Variants of a minibinder against a DUF488 domain-containing protein

The target was a DUF488 domain-containing protein from Microbacteriaceae. The site lay across loops and helical segments, where exposed leucine and tryptophan side chains sat among arginines, lysines and other polar residues.

Target sequence: MNLRIKRVYDDAAVDDGCRILVDRLWPRGVTKERAQLDAWLKEIAPSPDLRTWWNHDPERQDEFAIRYRAELDGNPATMQAVIELREFAAQGGTSTLLYGAKDPEVNHAQILADYLGASTHIGDSVADLRSTRMPDGPLPSVHGS

Starting sequence of the 92-residue binder: MRFTVYWWMYVGDDDRATDGVFEADYSDVEEMKRDILSSTRRLAEKAGFDVESLEAKIYDDGSDLYYTAQVDVKLKGSDETLYFQFELEAIQ

Predicted starting complex, target first:
């Protein structure tokens, strides 16, 4: 899987490959013609409640990542969107996850890319079954289940 | 049909928003758009902004159960940018 993230406001490029919008809300001032999307997977984005709580606060980024991964693992609509995204990526070539946030370090797209890369590199879809467990320890990556 | 309506108000280029949520009933998209415009004006004025004009765009996913909206707010005598996003989910 060759997976990138890119702001939706940056110009589309041929080497973007499959262009997938991963925001829940349509980006301000972007036309469908300019976006050149192959898909809009709004259900893969954080829930409105989680987005509102997080509000792009860098001090909440670690907790946000934990909660967002829990949504990716456990929310049925979000799980279905993950399956759909993996199907796009399985067609070969590059997939580019598009997001609107200005800060390249404080956004959900990087968390999603890491989630997909880690799950793919584990090499089994059974990881989805094991990923439903909430962490008993201080961090999900420490829990390792 | 009854909706949960999330809103976010952005000032300038900040990714962070002032936000809120309310519930409303809409029988069609035109009623929804009118309420979005009126809510935007009320919320912007409550926050101390002097609204000159509003431009709203509404998007759907084809289900009639989910809408988003964007409102660009032009302010009187100010170059400050003010922008609202709305997410409307039907209550089931």
């Amino acid at each position: 899987m060759n997976l990138r993230i890119k702001r939706v406001y940056d110009d589309a490029a041929v080497d973007d490959g499959c262009r997938i919008l991963v925001d829940r809300l349509w980006p301000r001032g972007v036309t469908k013609e300019r976006a050149q999307l192959d898909a809009w997977l709004k259900e893969i984005a954080p829930s409105p409640d989680l987005r509102t709580w997080w509000n792009h606060d860098p001090e909440r980024q670690d907790e946000f990542a934990i909660r967002y991964r829990a949504e990716l693992d456990g929310n049925p609509a979000t799980m279905q969107a993950v399956i759909e995204l993996r199907e796009f990526a399985a067609q070969g070539g590059t997939s580019t996850l598009l997001y609107g946030a200005k800060d390249p370090e404080v956004n959900h797209a990087q968390i999603l890319a890491d989630y997909l890369g880690a799950s793919t590199h584990i090499g089994d879809s059974v990881a989805d079954l094991r990923s439903t467990r909430m962490p008993d320890g201080p961090l999900p990556s420490v829990h390792g289940s | 049909m009854r909706f949960t309506v999330y809103w976010w108000m952005y000032v300038g280029d900040d990714d962070r928003a002032t936000d809120g949520v309310f519930e409303a009933d809409y029988s069609d998209v035109e009623e929804m758009k009118r309420d979005i415009l009126s809510s935007t004006r009320r919320l912007a004025e409550k926050a101390g902004f002097d609204v000159e004009s509003l431009e709203a765009k509404i998007y759907d996913d084809g289900s009639d159960l989910y809408y988003t909206a964007q409102v660009d707010v032009k302010l009187k005598g100010s170059d400050e940018t003010l922008y609202f996003q709305f997410e409307l989910e039907a209550i089931q």

All structures and effects on binding were computed with a model, and none was measured. Each step made one or more swaps in the working design, the best binder up to that point, and was judged against it.

Step 1. Gln70Lys, in binder strand 4, greatly reduced predicted binding. The glutamine had hydrogen-bonded to the backbone of target Trp26, and the variant could not be placed reliably on the target. Lysine probably replaced that bond poorly while bringing positive charge near target Arg28. Gln70 was kept.

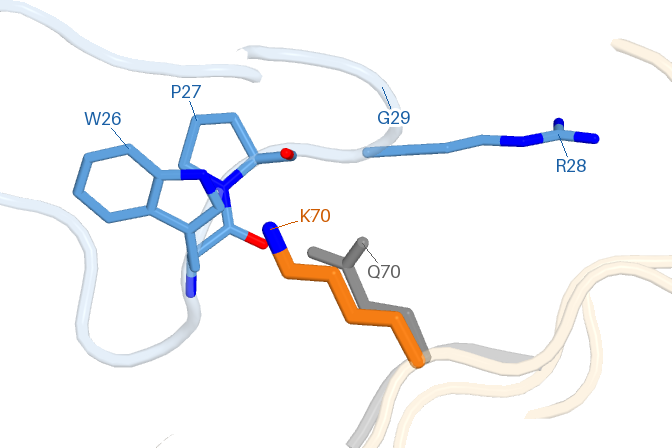
Gln70Lys laid onto the earlier pose, with the old side chain gray, the new one orange and target Trp26, Pro27, Arg28 and Gly29 blue. Only one of the repeated predictions is pictured each time, with dashes for its possible hydrogen bonds; the text follows the consensus of the predictions, so the two can differ.

Step 2. Tyr66Trp, also in strand 4, improved predicted binding and entered the working design. Both rings rested against target Lys42, and binder Tyr6 gained packing with target Asp49. The broader indole may have covered more of the lysine's aliphatic stem.

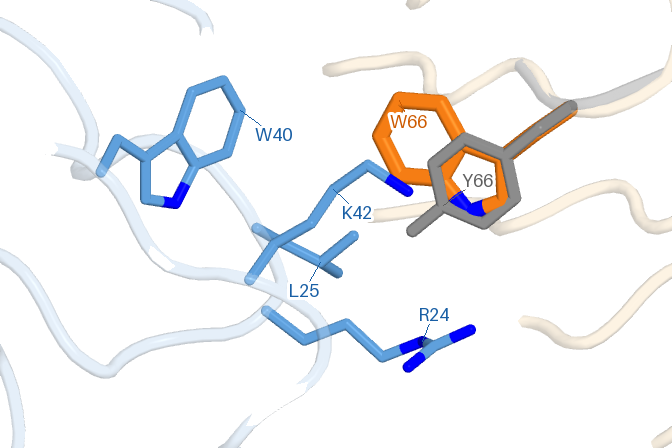
Tyr66Trp near target Trp40 and Lys42, with the old binder laid onto the new pose.

Step 3. Trp8Arg in strand 1, with loop swaps Asp15Glu and Arg16Tyr, was predicted to be strongly deleterious and was dropped. Arg8 lost the tryptophan's hydrogen bond to target Thr52 and sat near the like-charged target Arg51. Glu15 gave up the aspartate's bonds to the backbone of target Lys102 and Asp103, Tyr16 retained only packing against target Asn55, and the binder shifted. No single swap could be blamed.

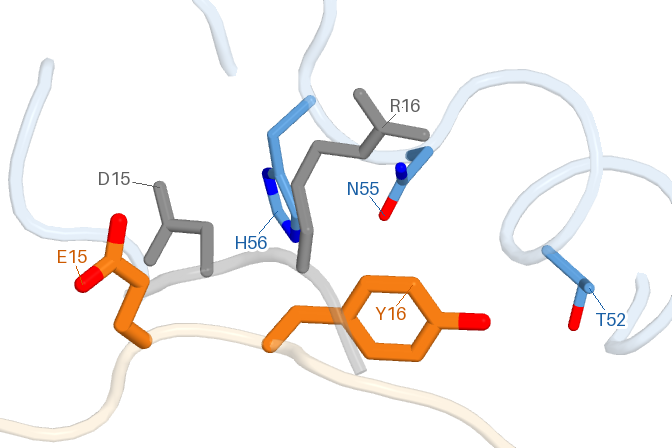
Asp15Glu and Arg16Tyr near target Thr52, Asn55 and His56, with the old binder laid onto the new pose.

Step 4. With Tyr59Lys in strand 3, predicted binding was much weaker, so tyrosine stayed. The variant had no dependable binding mode. Tyr59 lacked a consistent target contact in this working design, so the contacts did not explain the loss.

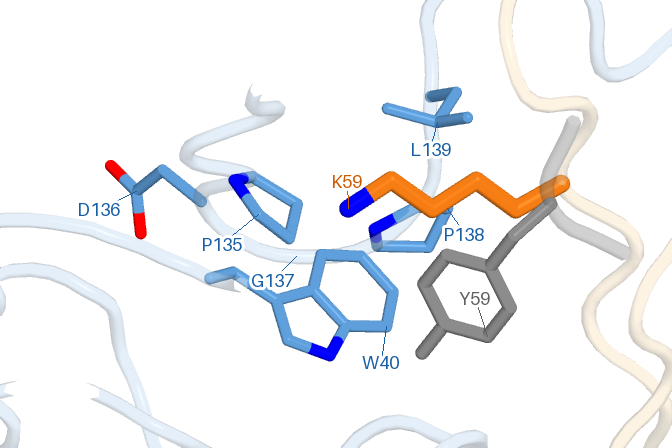
Tyr59Lys laid onto the earlier pose, near target Trp40 and Pro135 to Leu139.

Step 5. The loop swap Asp60Ser left predicted binding essentially unchanged and was not adopted. Aspartate had no lasting partner, and serine only grazed target Pro135 and Asp136, so little appeared to be gained or lost.

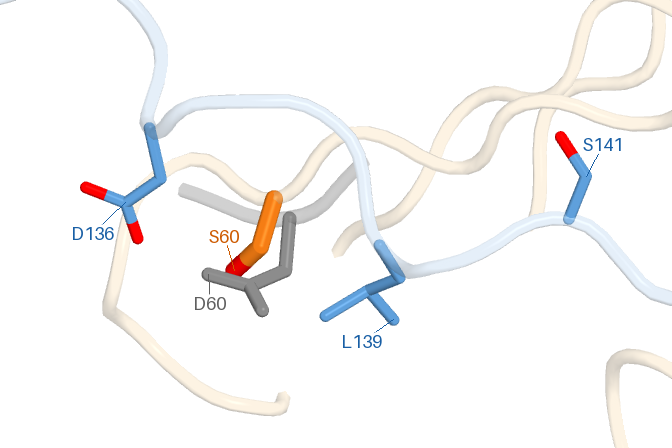
Asp60Ser with target Asp136, Leu139 and Ser141.

Step 6. Loop swaps Asp13Ala and Ala17Met, with Glu87Gln in strand 5, were predicted to destabilize the complex severely and were discarded. Glu87 had formed a salt bridge with target Arg24, the Ala17 backbone had bonded to target Asn55, and Asp13 had brushed target Lys102. The variant's placement was uncertain. Removing two acids facing basic residues was a plausible cause, although the bulkier methionine may have contributed.

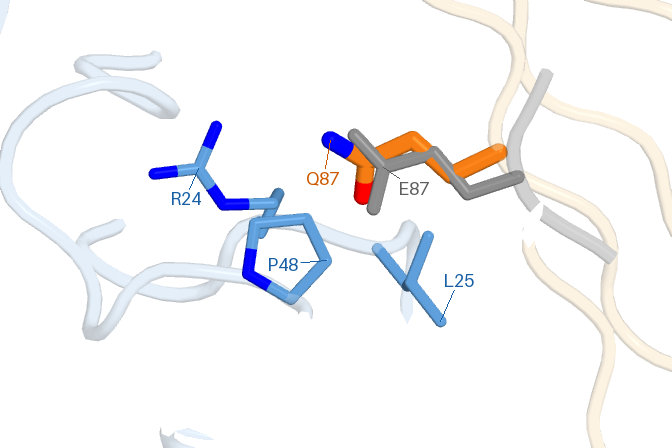
Glu87Gln with target Arg24, Leu25 and Pro48.

Step 7. The Arg16Leu variant was predicted to bind worse and was set aside. Arginine had lain along target Asn55, His56 and Asp57 and bonded to the Asn55 backbone, whereas leucine only packed against Asn55. Neighbouring binder Asp15 also lost contacts. Despite added packing elsewhere, the loop seemed to need arginine's reach and hydrogen-bond donors.

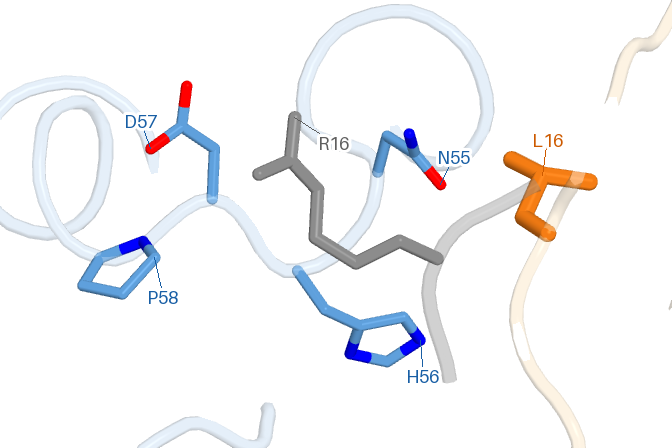
Arg16Leu with target Asn55 to Pro58.

Step 8. Together, Arg16Lys, Glu30Pro and Trp66Phe reduced predicted binding and were not retained. Lys16 kept the charge but lost the bond to target Asn55, only skimming that loop. Phe66 still met target Lys42. Position 30 had no persistent target contact, though proline may have strained helix 1. The effects were not separated.

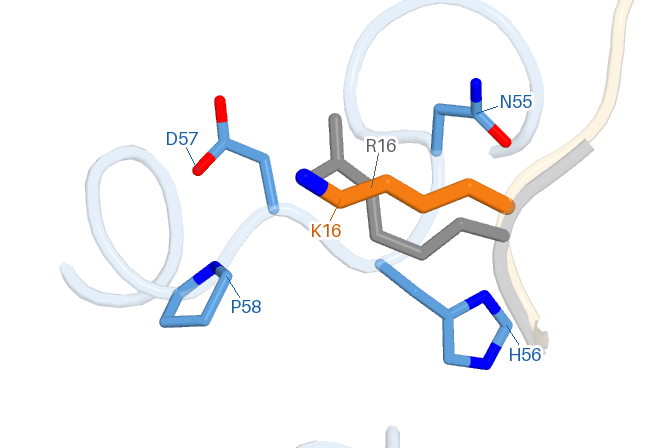
Arg16Lys with target Asn55 to Pro58.

Step 9. Glu30His, Tyr59Ile and the loop swap Asp61Tyr gave weaker predicted binding and were rejected. Tyr61 exchanged a salt bridge with target Lys42 for packing against target Trp40, Ile59 lightly touched target Trp26, and His30 found no partner. The lost ion pair was a possible cause, but it was not isolated.

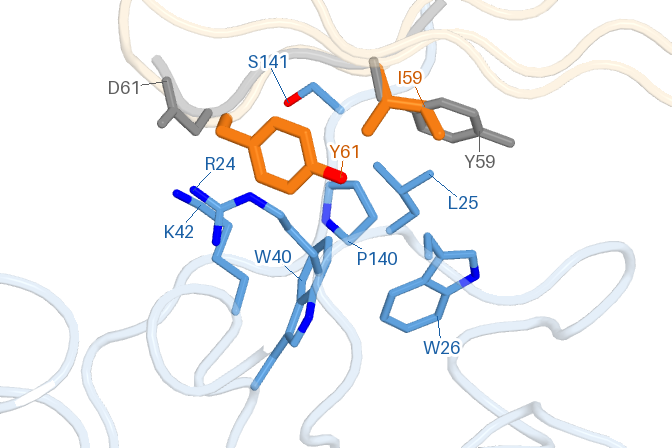
Asp61Tyr and Tyr59Ile with target Trp26, Trp40 and Lys42.

Step 10. Ile58Trp, in strand 3, was predicted to be neutral and was not carried forward. A marginal contact with target Val142 disappeared, and the indole found no replacement. New packing of binder Tyr59 on target Trp26 and binder Trp66 on target Trp40 brought no net benefit.

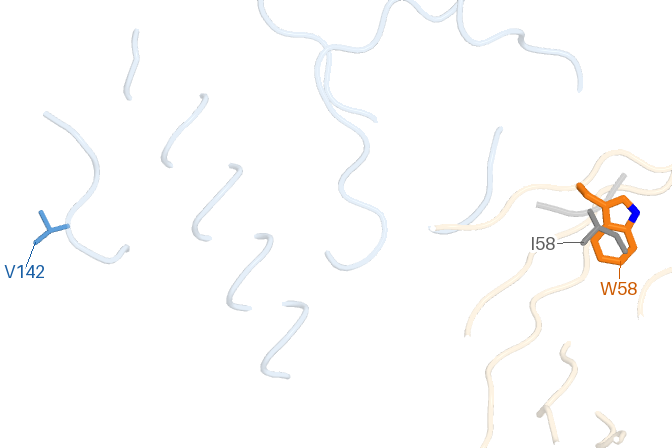
Ile58Trp with target Val142.

Step 11. Thr68Gln, in strand 4, made predicted binding much stronger and joined the working design. Threonine had contacted only target Leu25. Glutamine kept that contact, packed against target Trp26 and hydrogen-bonded to its backbone, suggesting that the longer side chain reached a polar group that threonine could not. Binder Lys33 and Ile58 also engaged target Gly144 and His143, respectively, while binder Trp8 and Gln85 gave up some contact.

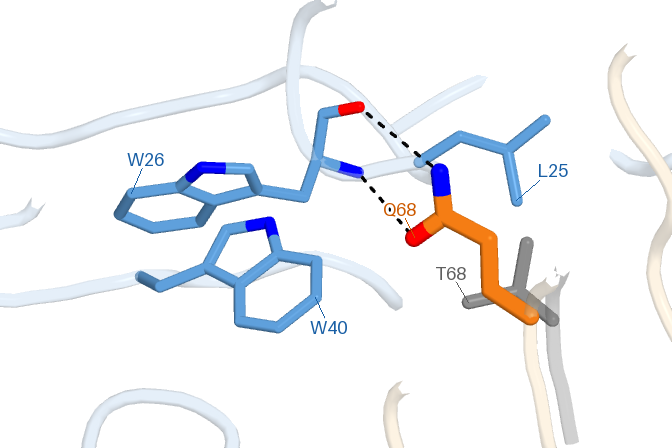
Thr68Gln with target Leu25, Trp26 and Trp40.

Step 12. The combination of Arg16His, Asp60Asn and Asp61Glu was predicted to be deleterious and was dropped. His16 kept the bond to target Asn55 but lacked arginine's salt bridge to target Asp57. Asn60 lost the hydrogen bonds that Asp60 had by then formed with target Ser141 and His143, and Glu61 left target Lys42 for nonpolar neighbours. Any of these losses could have mattered.

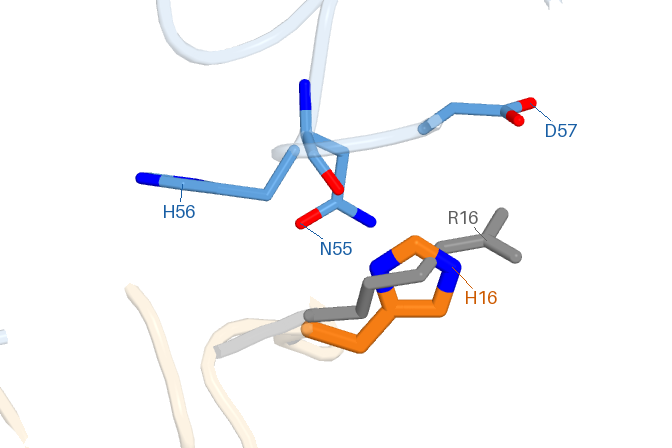
Arg16His with target Asn55, His56 and Asp57.

Step 13. The loop swap Thr81Asp was predicted to stabilize the complex and was adopted. Threonine had made no regular target contact, whereas aspartate formed a salt bridge with target Arg28. This pairing apparently outweighed the contacts that binder Lys33 and Ile58 lost with the target's C-terminal segment as the binder shifted.

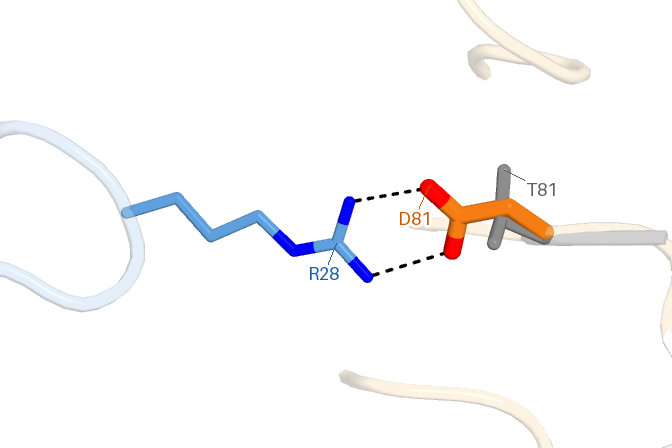
Thr81Asp with target Arg28.

Step 14. After Gln85Glu in strand 5, predicted binding was about the same, and the working design stood. Glutamate preserved the packing against target Leu25 and added a salt bridge to target Arg51. The cost of stripping water from the carboxylate may have cancelled that gain.

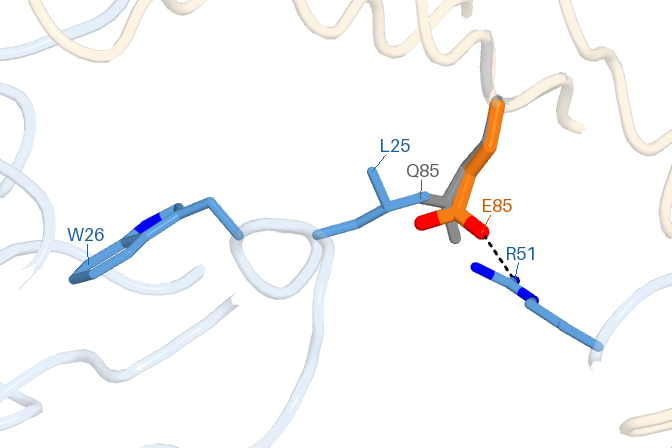
Gln85Glu near target Leu25, Trp26 and Arg51, with the old binder laid onto the new pose.

Step 15. A variant carrying Asp13Tyr, Tyr59Val and Asp61Phe was predicted to bind far worse and was discarded. Position 13 moved from target Lys102 to Arg28, position 59 moved from target Trp26 to Pro140, and Phe61 lost the salt bridge to target Lys42. Binder Tyr6 also left target Pro48 and Asp49. The swaps jointly seemed to reseat the binder less favorably, despite new hydrogen bonds elsewhere.

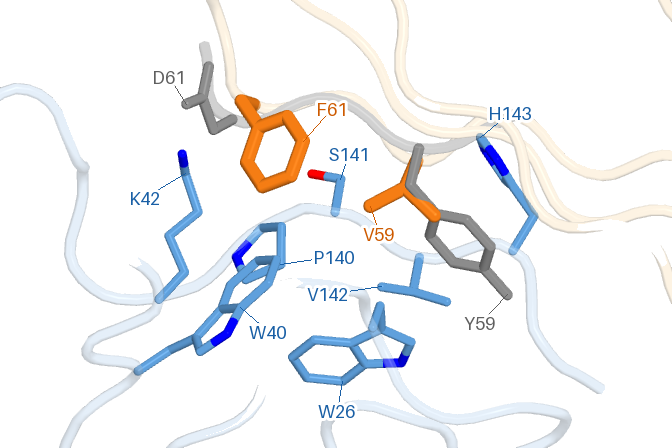
Tyr59Val and Asp61Phe with target Trp26, Trp40, Lys42 and Pro140.

Step 16. Tyr10His in strand 1, with Tyr59Leu and Gln85Glu, improved predicted binding, and all three were carried forward. In a shifted pose, Leu59 touched target Pro140 as well as Trp26, and binder Trp8 regained target Pro48. Glu85 paired with target Arg51, while His10 lost the tyrosine's hydrogen bond to that arginine. Since Gln85Glu alone had been neutral, the gain presumably required at least one of the other swaps.

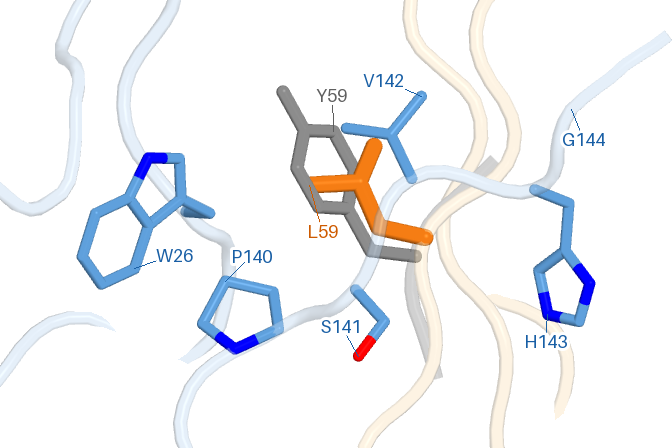
Tyr59Leu with target Trp26 and Pro140 to Gly144.

Step 17. Asp60Glu was predicted to be neutral, and aspartate was retained. Both residues made a backbone-to-backbone hydrogen bond with target Ser141, and both bonded to and packed against target His143, so the extra methylene appeared to be tolerated.

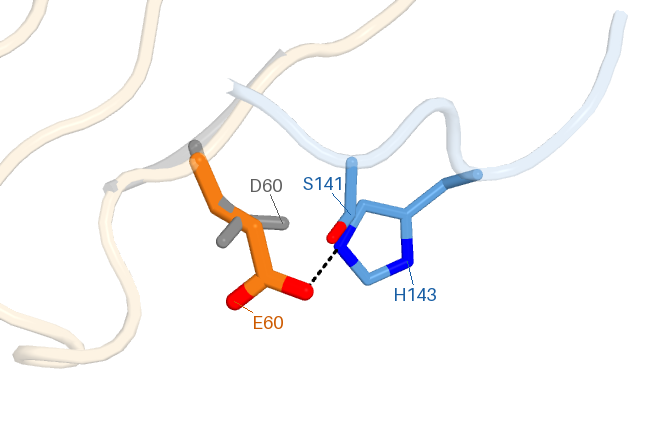
Asp60Glu with target Ser141 and His143.

The best design overall came from step 16 and was predicted to bind far better than the start. It carried Tyr10His, Tyr59Leu, Tyr66Trp, Thr68Gln, Thr81Asp and Gln85Glu.

Final sequence: MRFTVYWWMHVGDDDRATDGVFEADYSDVEEMKRDILSSTRRLAEKAGFDVESLEAKILDDGSDLWYQAQVDVKLKGSDEDLYFEFELEAIQ

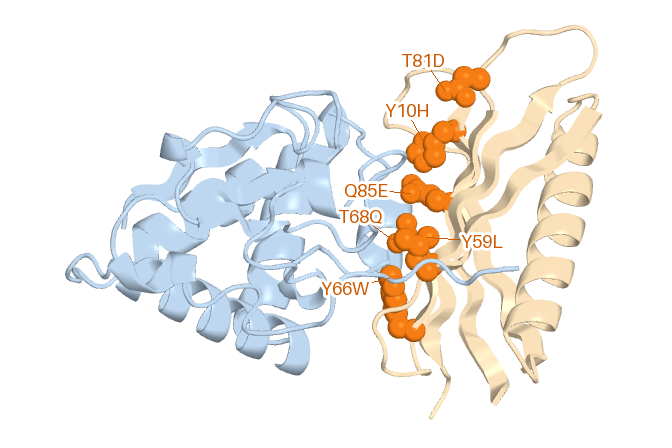
The final complex, with the target pale blue, the binder pale orange and side chains that differ from the start as orange spheres.

The predictions favored glutamines at binder positions 68 and 70, where neutral amides reached the backbone of target Trp26. They also favored hydrophobic packing, with binder Trp66 against target Trp40 and Lys42, Trp8 against target Leu25, Pro48 and Arg51, and Leu59 against target Trp26 and Pro140, although Trp8 and Leu59 were assessed only in combinations. In the loop after strand 1, the preferred binder kept Asp15 for backbone hydrogen bonds and Arg16 to span target Asn55 to Asp57.

Acidic binder side chains faced the target's basic ones: Asp81 and Asp72 at Arg28, Asp61 at Lys42, Glu87 and Glu89 at Arg24, and Asp13 at Lys102. Of these, only Asp81 was tested alone, and the neutral Gln85Glu swap showed that an added salt bridge need not help. Positions 58 and 60 tolerated the single swaps tried. The predictions disfavored lysine at 59 or 70, every variant that replaced Arg16, and the combinations that removed Trp8, Asp13, Asp61 or Glu87.